# Side-chain swaps in a minibinder for a P-II nitrogen regulator

The target is a P-II family nitrogen regulator from Planctomycetales: MSDSSERFTLFVIILNQPDLLDDVLTGFLDIGVQGATVLESRGMGQIIRQEMPIFAGLAGMFGENTGSRMIFSVMPEGLAESVFKLVDEVAQQVNSPGAAVCFTLPVDQFRLPKR

The starting design is a helical minibinder of 74 residues: GREEGRRFLRAYRRAGSPEEAIRVVRKARFALMREAREYIREHPEDAPAVKARGRALILLSFQDPEAFLEILSR

The two are predicted to dock like this:
């Protein structure tokens, strides 16, 4: 029985391997996540490598991965465990412990506009 | 490759639960997308064709997972 006390969470993924974005999004379809917003982003480490004077102008020489992605999705709290497992599976494709970082925040209210 | 595709198909057919079967197909999509990215990196002029075929296979994987895995197993 569905009731009005269903809890929602904001699931945030910081994906430092942006070419794995499709892996995350197709996994969302499997799990039943209804939607997500994706932003282009840069972490502190990327900014240091690309913008500090000693490394300025070298960005093209060290690879073409030009940033991170932040993925936001409001979802029923019960899906969160499946999404954590998905992120683990995606991150396991690469030999980098920082490939993806994720966390959740409680959502006080979630409403979709009516038509 | 081909042998990896055969492993996915066997695992799919042996799955003891719907959840296990879903995870097998998810991993097979990961493999497909990884190989596509690697190929495009080496042959960027082929990117439109590779992406078009990849989209079709991804759609098939949701509509008929076994057929998708059979194609990967060839």
């Amino acid at each position: 029985m569905s009731d009005s006390s269903e809890r929602f969470t904001l699931f945030v993924i910081i994906l430092n391997q942006p070419d794995l974005l499709d892996d995350v999004l197709t996994g969302f379809l499997d799990i039943g996540v209804q939607g997500a917003t994706v932003l282009e982003s840069r972490g502190m480490g990327q900014i240091i490598r690309q913008e500090m004077p000693i490394f300025a102008g070298l960005a093209g020489m060290f690879g073409e991965n030009t940033g991170s992605r932040m993925i936001f999705s409001v979802m029923p709290e019960g899906l969160a465990e499946s999404v954590f497992k998905l992120v683990d599976e995606v991150a396991q494709q690469v030999n980098s412990p920082g490939a993806a970082v994720c966390f959740t925040l409680p959502v006080d209210q979630f409403r979709l506009p009516k038509r | 490759g081909r042998e990896e595709g055969r492993r996915f198909l066997r695992a799919y057919r042996r799955a003891g639960s719907p959840e296990e079967a879903i995870r097998v197909v998810r991993k097979a999509r990961f493999a497909l997308m990884r190989e596509a990215r690697e190929y495009i990196r080496e042959h960027p002029e082929d990117a439109p064709a590779v992406k078009a075929r990849g989209r079709a296979l991804i759609l098939l994987s949701f509509q008929d997972p076994e057929a998708f895995l059979e194609i990967l197993s060839r």

The site of interest lies on two helical stretches of the target. One contributes Asp19, Leu20, Asp22, Asp23, Thr26, Gly27, Leu29, Asp30 and Ile31, and the other Leu86, Glu89, Val90 and Gln93.

Structures and effects alike are computed, not measured, with each effect resting on a score for the predicted interface. Every variant is compared with the parent sequence, meaning the best design up to that point. The first parent is the starting design, which the model cannot place on the target with confidence.

## Variant 1: I58F

Replacing Ile58 in the binder's third helix with phenylalanine is predicted to be deleterious. The swap exchanges a branched aliphatic group for a larger aromatic ring. Neither sequence has a trustworthy pose, so no particular contact can be blamed, and the starting design remains the parent.

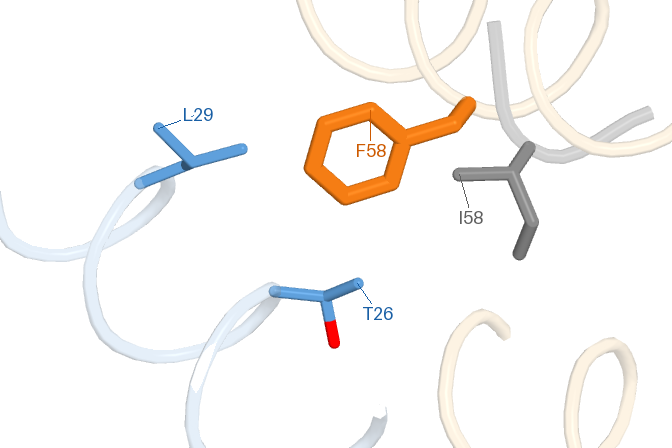
The I58F swap near target Thr26 and Leu29, with the old side chain in gray, the new one in orange and target residues in blue. These views use one predicted model apiece and draw its polar contacts as dashes; some don't hold up in repeat predictions, and the text doesn't count them.

## Variant 2: I58D

With aspartate at the same binder position, the modelled interface deteriorates. A short, charged side chain replaces a hydrophobic one, and the placement of the binder stays uncertain. Contacts cannot explain the result, and Ile58 is kept.

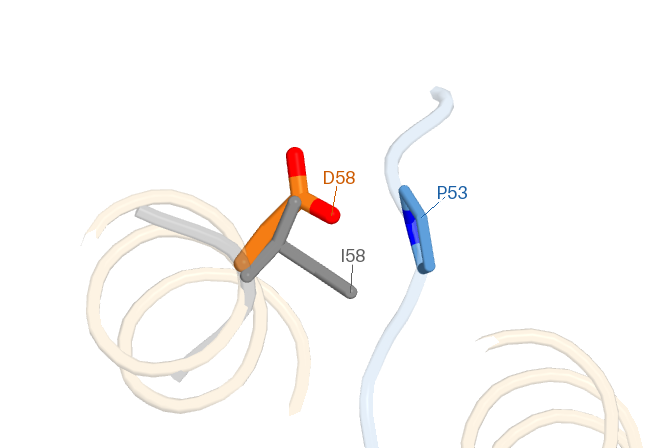
The I58D swap near target Pro53, with the old binder laid onto the new pose.

## Variant 3: R26Y

Tyrosine in place of Arg26, in the binder's second helix, is inferior by the score. The swap gives up a positive charge for an aromatic ring with a hydroxyl group. Without a reliable complex, we cannot say what either residue touches, and the parent is unchanged.

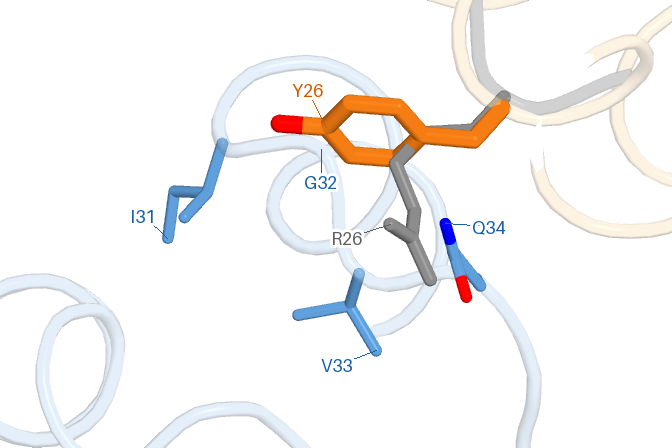
The R26Y swap near target Ile31, Gly32, Val33 and Gln34, with the old binder laid onto the new pose.

## Variant 4: F30L

Changing the binder's Phe30, one turn further along helix 2, to leucine is expected to reduce affinity. Leucine is still hydrophobic but lacks the broad, flat face of a ring. The pose remains unresolved and offers no structural explanation, and phenylalanine stays.

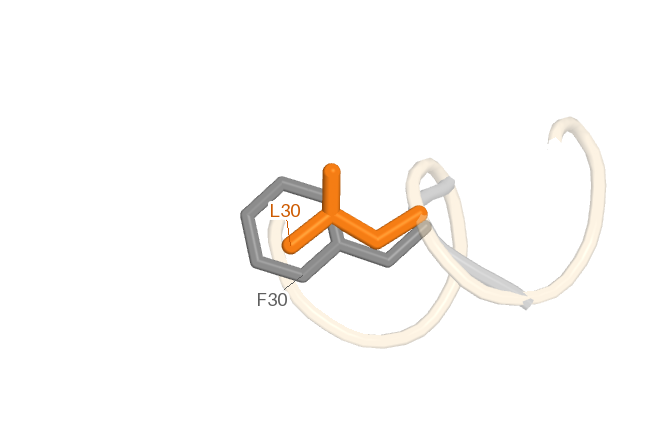
The F30L swap, with the old binder laid onto the new pose and no target residue near enough to draw.

## Variant 5: R26M

Predicted affinity decreases when the binder's Arg26 becomes methionine. Like tyrosine, this flexible side chain removes the positive charge. That shared loss may matter, although no dependable pose is available to support the idea. The swap is dropped.

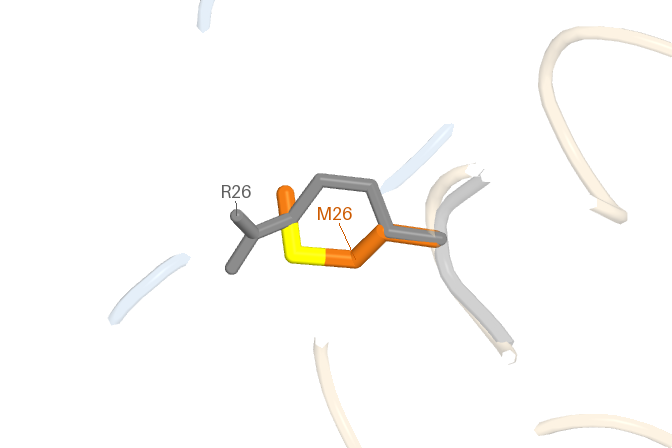
The R26M swap, with the old binder laid onto the new pose and no target residue within drawing range.

## Variant 6: F30H

Histidine at binder position 30 is predicted to be deleterious. It keeps an aromatic ring, though a smaller and more polar one than phenylalanine's. The model again finds no convincing placement, so the cause is unclear and the starting design is retained.

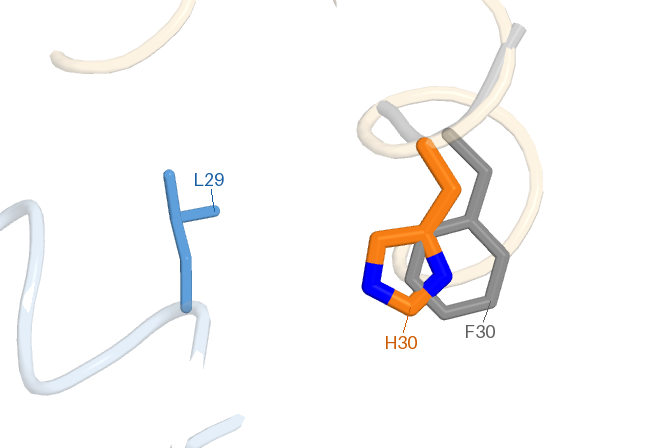
The F30H swap near target Leu29, with the old binder laid onto the new pose.

## Variant 7: M33R

When Met33 in the binder's second helix becomes arginine, the modelled interface improves greatly. The binder had no reliable placement with methionine, but now it has one. Its Arg33 forms a salt bridge with target Asp23, hydrogen bonds to target Thr26 and packs against target Asp22.

Arginine suits such an acidic patch because its long stem can lie against neighbouring residues while its charged tip donates several hydrogen bonds. Methionine offers length without that tip, so these polar interactions plausibly fix the binder in place. M33R enters the parent sequence.

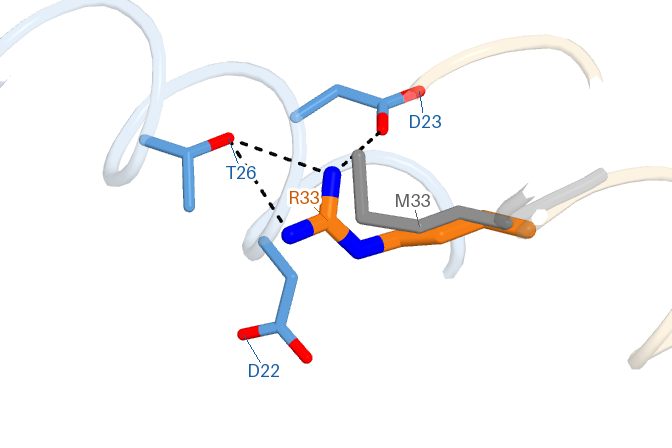
The M33R swap with target Asp22, Asp23 and Thr26.

## Variant 8: F62K

Lysine in place of Phe62, in the binder's third helix, is far inferior by the score. In the parent, the phenyl ring rests against target Thr26 and Leu29, and with lysine the pose becomes uncertain altogether.

A positive charge is evidently not welcome everywhere on this acidic target. The leucine and the threonine methyl group offer a nonpolar surface, which a ring probably covers better than a thin, charged chain can. Phe62 stays.

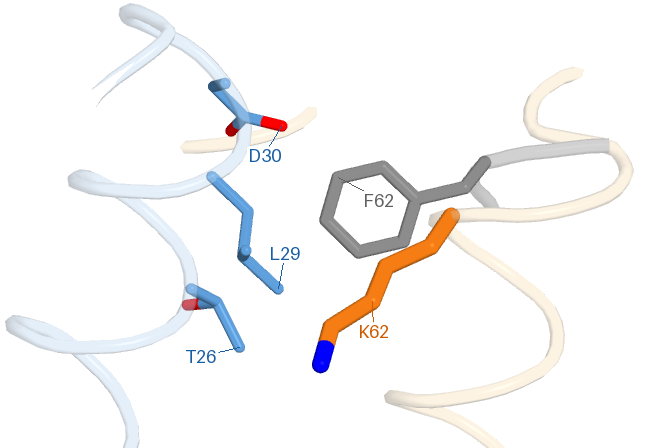
The F62K swap with target Thr26, Leu29 and Asp30.

## Variant 9: R23Y

Swapping Arg23 in the binder's second helix for tyrosine is predicted to be beneficial. The arginine only grazes target Glu89, whereas the tyrosine packs against it.

Opposite charges need not pair well simply because they are near each other. Glutamate also has methylene groups that a ring can lie against, and this fuller contact may be worth more than a loosely placed charge. R23Y joins M33R in the parent sequence.

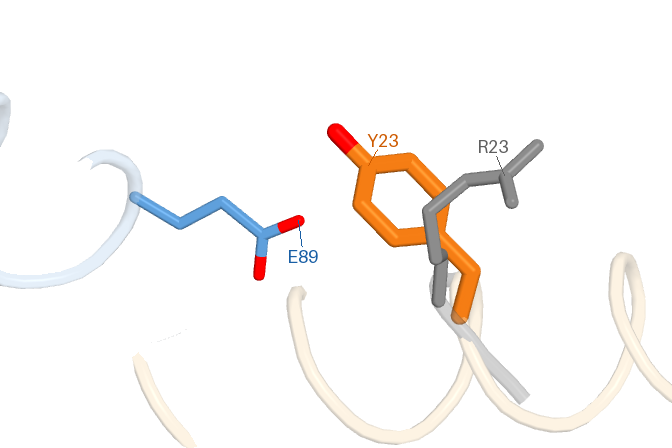
The R23Y swap beside target Glu89.

## Variant 10: F62Y

Predicted affinity decreases with tyrosine at binder position 62. The new residue makes a hydrogen bond to the backbone of target Thr26, but phenylalanine's packing against target Thr26 and Leu29 is lost.

A hydroxyl group must give up its bonds to water to enter an interface, so a new hydrogen bond is not automatically a gain. Together with the lysine result, this suggests that the spot prefers a nonpolar side chain. The parent keeps Phe62.

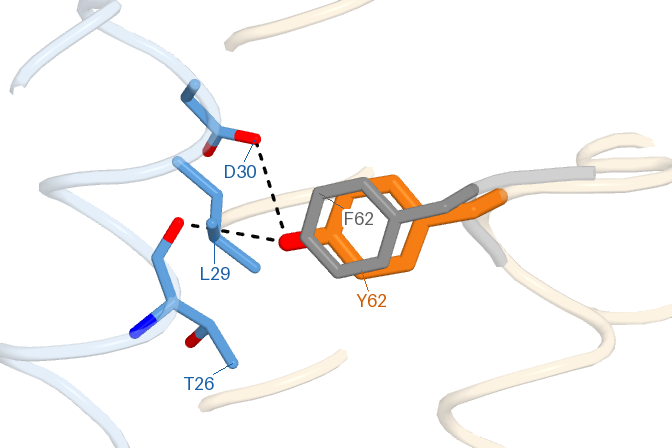
The F62Y swap with target Thr26, Leu29 and Asp30.

## Variant 11: R26W

Tryptophan in place of the binder's Arg26 is expected to reduce affinity sharply. The arginine forms salt bridges with target Asp30 and Glu89, linking both helical stretches of the site. Tryptophan instead hydrogen bonds to the backbone of target Asp23 and packs against target Leu86, Glu89, Val90 and Gln93.

Its neighbours respond too. Binder Tyr23 gains a hydrogen bond to target Glu89, while binder Phe30 leaves target Glu89 and Val90 and picks up target Leu20. The likely reading is that the new contacts cannot repay the lost salt bridges and the disturbance to Phe30. Arg26 is retained.

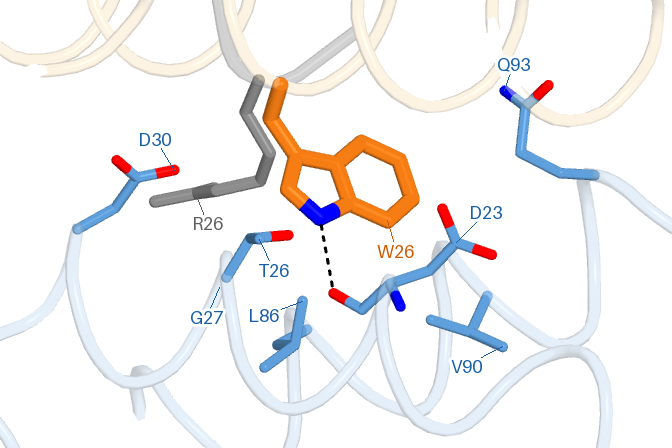
The R26W swap among target Asp23, Thr26, Gly27, Asp30, Leu86, Val90 and Gln93.

## Variant 12: F30V

The modelled interface deteriorates severely when the binder's Phe30 becomes valine. The parent's ring packs against target Asp23, Glu89, Val90 and Gln93, touching both halves of the site, while the valine variant has no dependable pose.

Valine is probably too short to span that space, and its branching near the backbone is less favorable in a helix. Leucine and histidine, which lost ground in the starting design, are also smaller than phenylalanine. The swap is discarded.

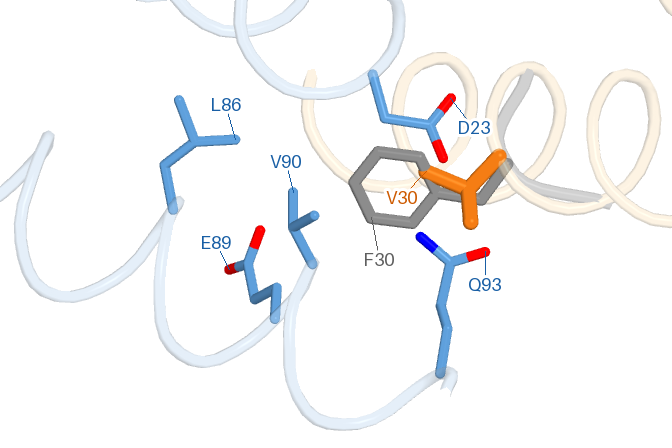
The F30V swap, laid onto the earlier design's pose, with target Asp23, Leu86, Glu89, Val90 and Gln93.

## Variant 13: R37F

Phenylalanine at position 37 of the binder's second helix is predicted to be strongly deleterious. The original arginine packs against target Asp19, which the ring hardly reaches. Binder Arg33 also rearranges, gaining hydrogen bonds to target Gln93 and the backbone of target Asp19, but losing its packing on target Asp22 and its bond to target Thr26.

The cost may come both from removing a positive charge beside an acidic patch and from unsettling Arg33, and this variant cannot separate the two. Arg37 stays.

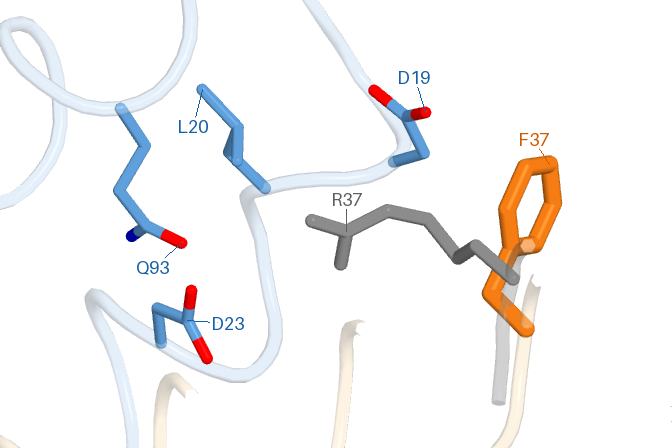
The R37F swap with target Asp19, Leu20, Asp23 and Gln93.

## Variant 14: R26L

With leucine at binder position 26, predicted affinity decreases steeply. Arginine's salt bridges to target Asp30 and Glu89 are no longer possible, and the model loses confidence in the pose.

Tyrosine, methionine, tryptophan and leucine differ widely in shape, yet each falls below its own parent at this position. All are uncharged, which points to a need for a positive group between the two target carboxylates. The parent is unchanged.

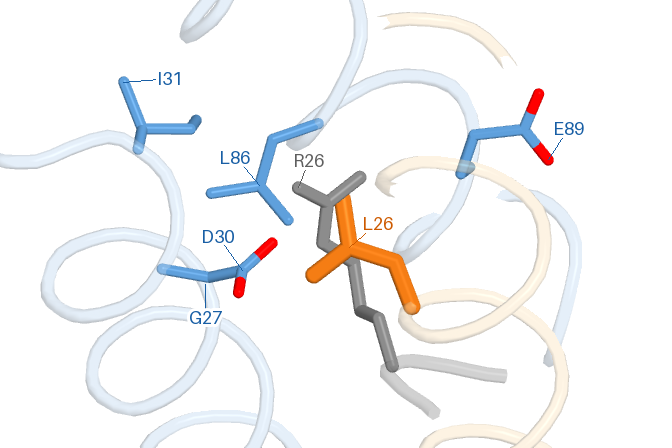
The R26L swap with target Gly27, Asp30, Ile31, Leu86 and Glu89.

## Variant 15: K27N

Asparagine in place of Lys27, in the binder's second helix, is inferior by the score. Lysine makes only marginal contact with target Glu89, and asparagine makes no consistent contact with the target at all. The shorter side chain seems to give up a weak interaction without supplying another, so the swap is not kept.

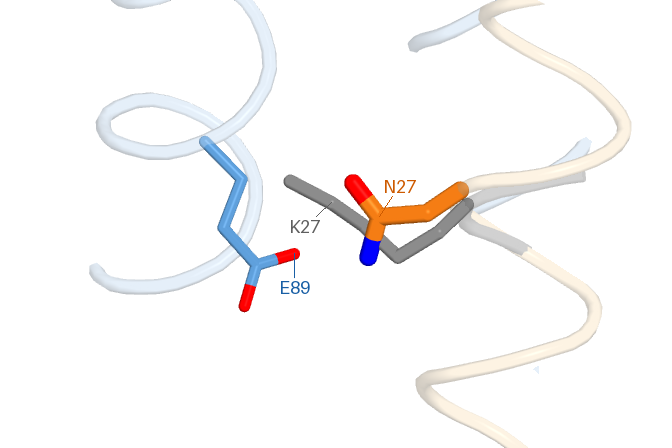
The K27N swap near target Glu89.

## Variant 16: K27H

Histidine at binder position 27 is expected to enhance affinity. Where lysine merely brushes target Glu89, histidine both packs against it and forms a hydrogen bond with it.

The imidazole ring combines a flat surface with a hydrogen-bond donor, and it is less flexible than lysine. Since asparagine can also donate a bond but fails to engage, the advantage probably lies in the ring's reach and shape. K27H is carried forward alongside R23Y and M33R.

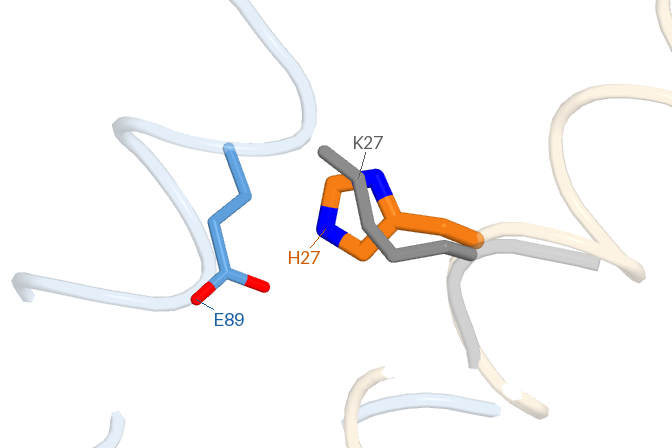
The K27H swap beside target Glu89.

## Variant 17: R33L

When the binder's Arg33 becomes leucine, the modelled interface deteriorates greatly. Leucine still packs against target Asp22 and Asp23, but it loses arginine's salt bridge to Asp23 and its hydrogen bonds to target Thr26 and the Asp22 backbone. Elsewhere, binder Arg37 takes up a salt bridge with target Asp23, and binder Phe62 shifts its packing from target Thr26 to Asp30.

These adjustments do not make up the loss. Both methionine and leucine fare far worse than arginine here, which suggests that its charged, hydrogen-bonding tip matters more than packing alone. Arg33 is kept.

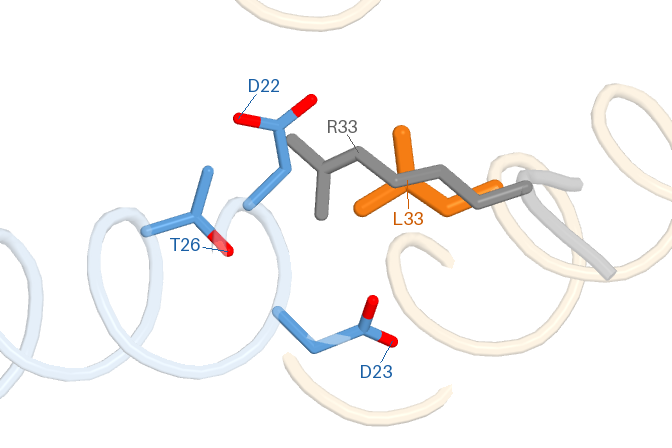
The R33L swap with target Asp22, Asp23 and Thr26.

## Variant 18: F30P

Proline at binder position 30 is far inferior by the score. The parent's phenylalanine lies against target Asp23, Glu89, Val90 and Gln93, whereas the proline variant cannot be placed reliably.

Like the other replacements here, proline lacks the large hydrophobic ring. It also has no backbone amide hydrogen and may distort the helix that carries most of the binder's contacts. Phe30 remains.

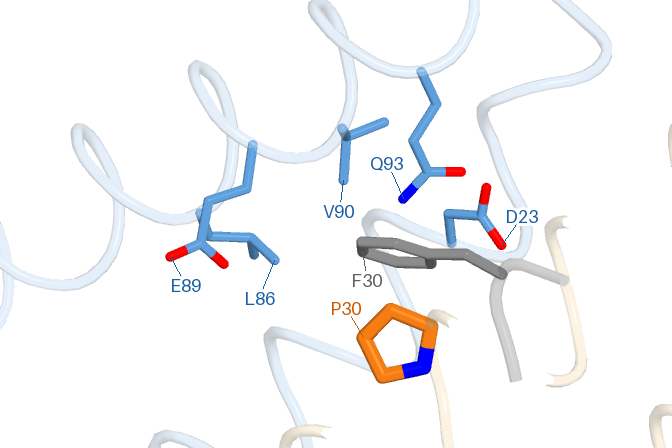
The F30P swap, laid onto the earlier design's pose, with target Asp23, Leu86, Glu89, Val90 and Gln93.

## The best design

The best design is variant 16, which carries R23Y/K27H/M33R: GREEGRRFLRAYRRAGSPEEAIYVVRHARFALRREAREYIREHPEDAPAVKARGRALILLSFQDPEAFLEILSR

It is far superior to the starting design by the score, and its interface is predicted with confidence. The largest step comes from M33R, with R23Y and K27H each adding a further gain.

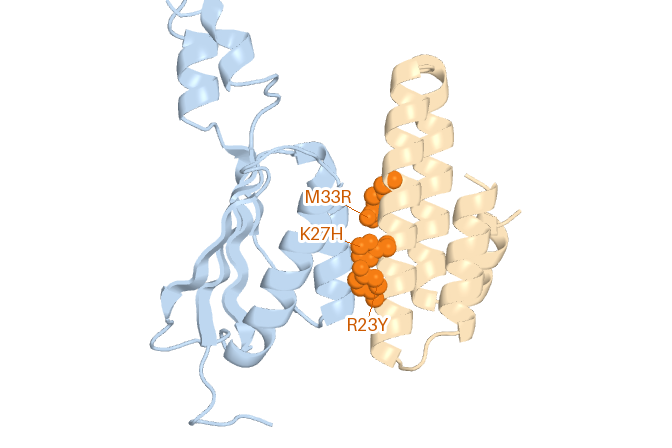
The final complex, with the target in pale blue, the binder in pale orange and the side chains that differ from the start as orange spheres.

## What this target wants from a binder

The predictions favor a helix that presents arginines to the target's acidic residues. Binder Arg33 engages target Asp22, Asp23 and Thr26, while binder Arg26 bridges target Asp30 and Glu89 and packs on target Leu86. Binder Arg37 packs against target Asp19 and, in the final model, hydrogen bonds to its backbone. Binder Arg29 and Ile22 also meet target Asp30, through a salt bridge and packing respectively, though no swap tests their importance.

Rings are favored at the other key positions. Binder Phe30 spans target Asp23, Glu89, Val90 and Gln93, and binder Phe62 covers target Thr26 and Leu29 from the third helix. Beside target Glu89, binder Tyr23 and His27 do better than the loosely engaged arginine and lysine they replace.

The predictions argue against uncharged replacements for the arginines at binder positions 26, 33 and 37, smaller or helix-breaking residues at 30, polar or charged groups at 62, and a side chain at 27 that falls short of the target. They also caution against judging a swap by its new contacts alone, since what it removes and how it shifts its neighbours can matter more.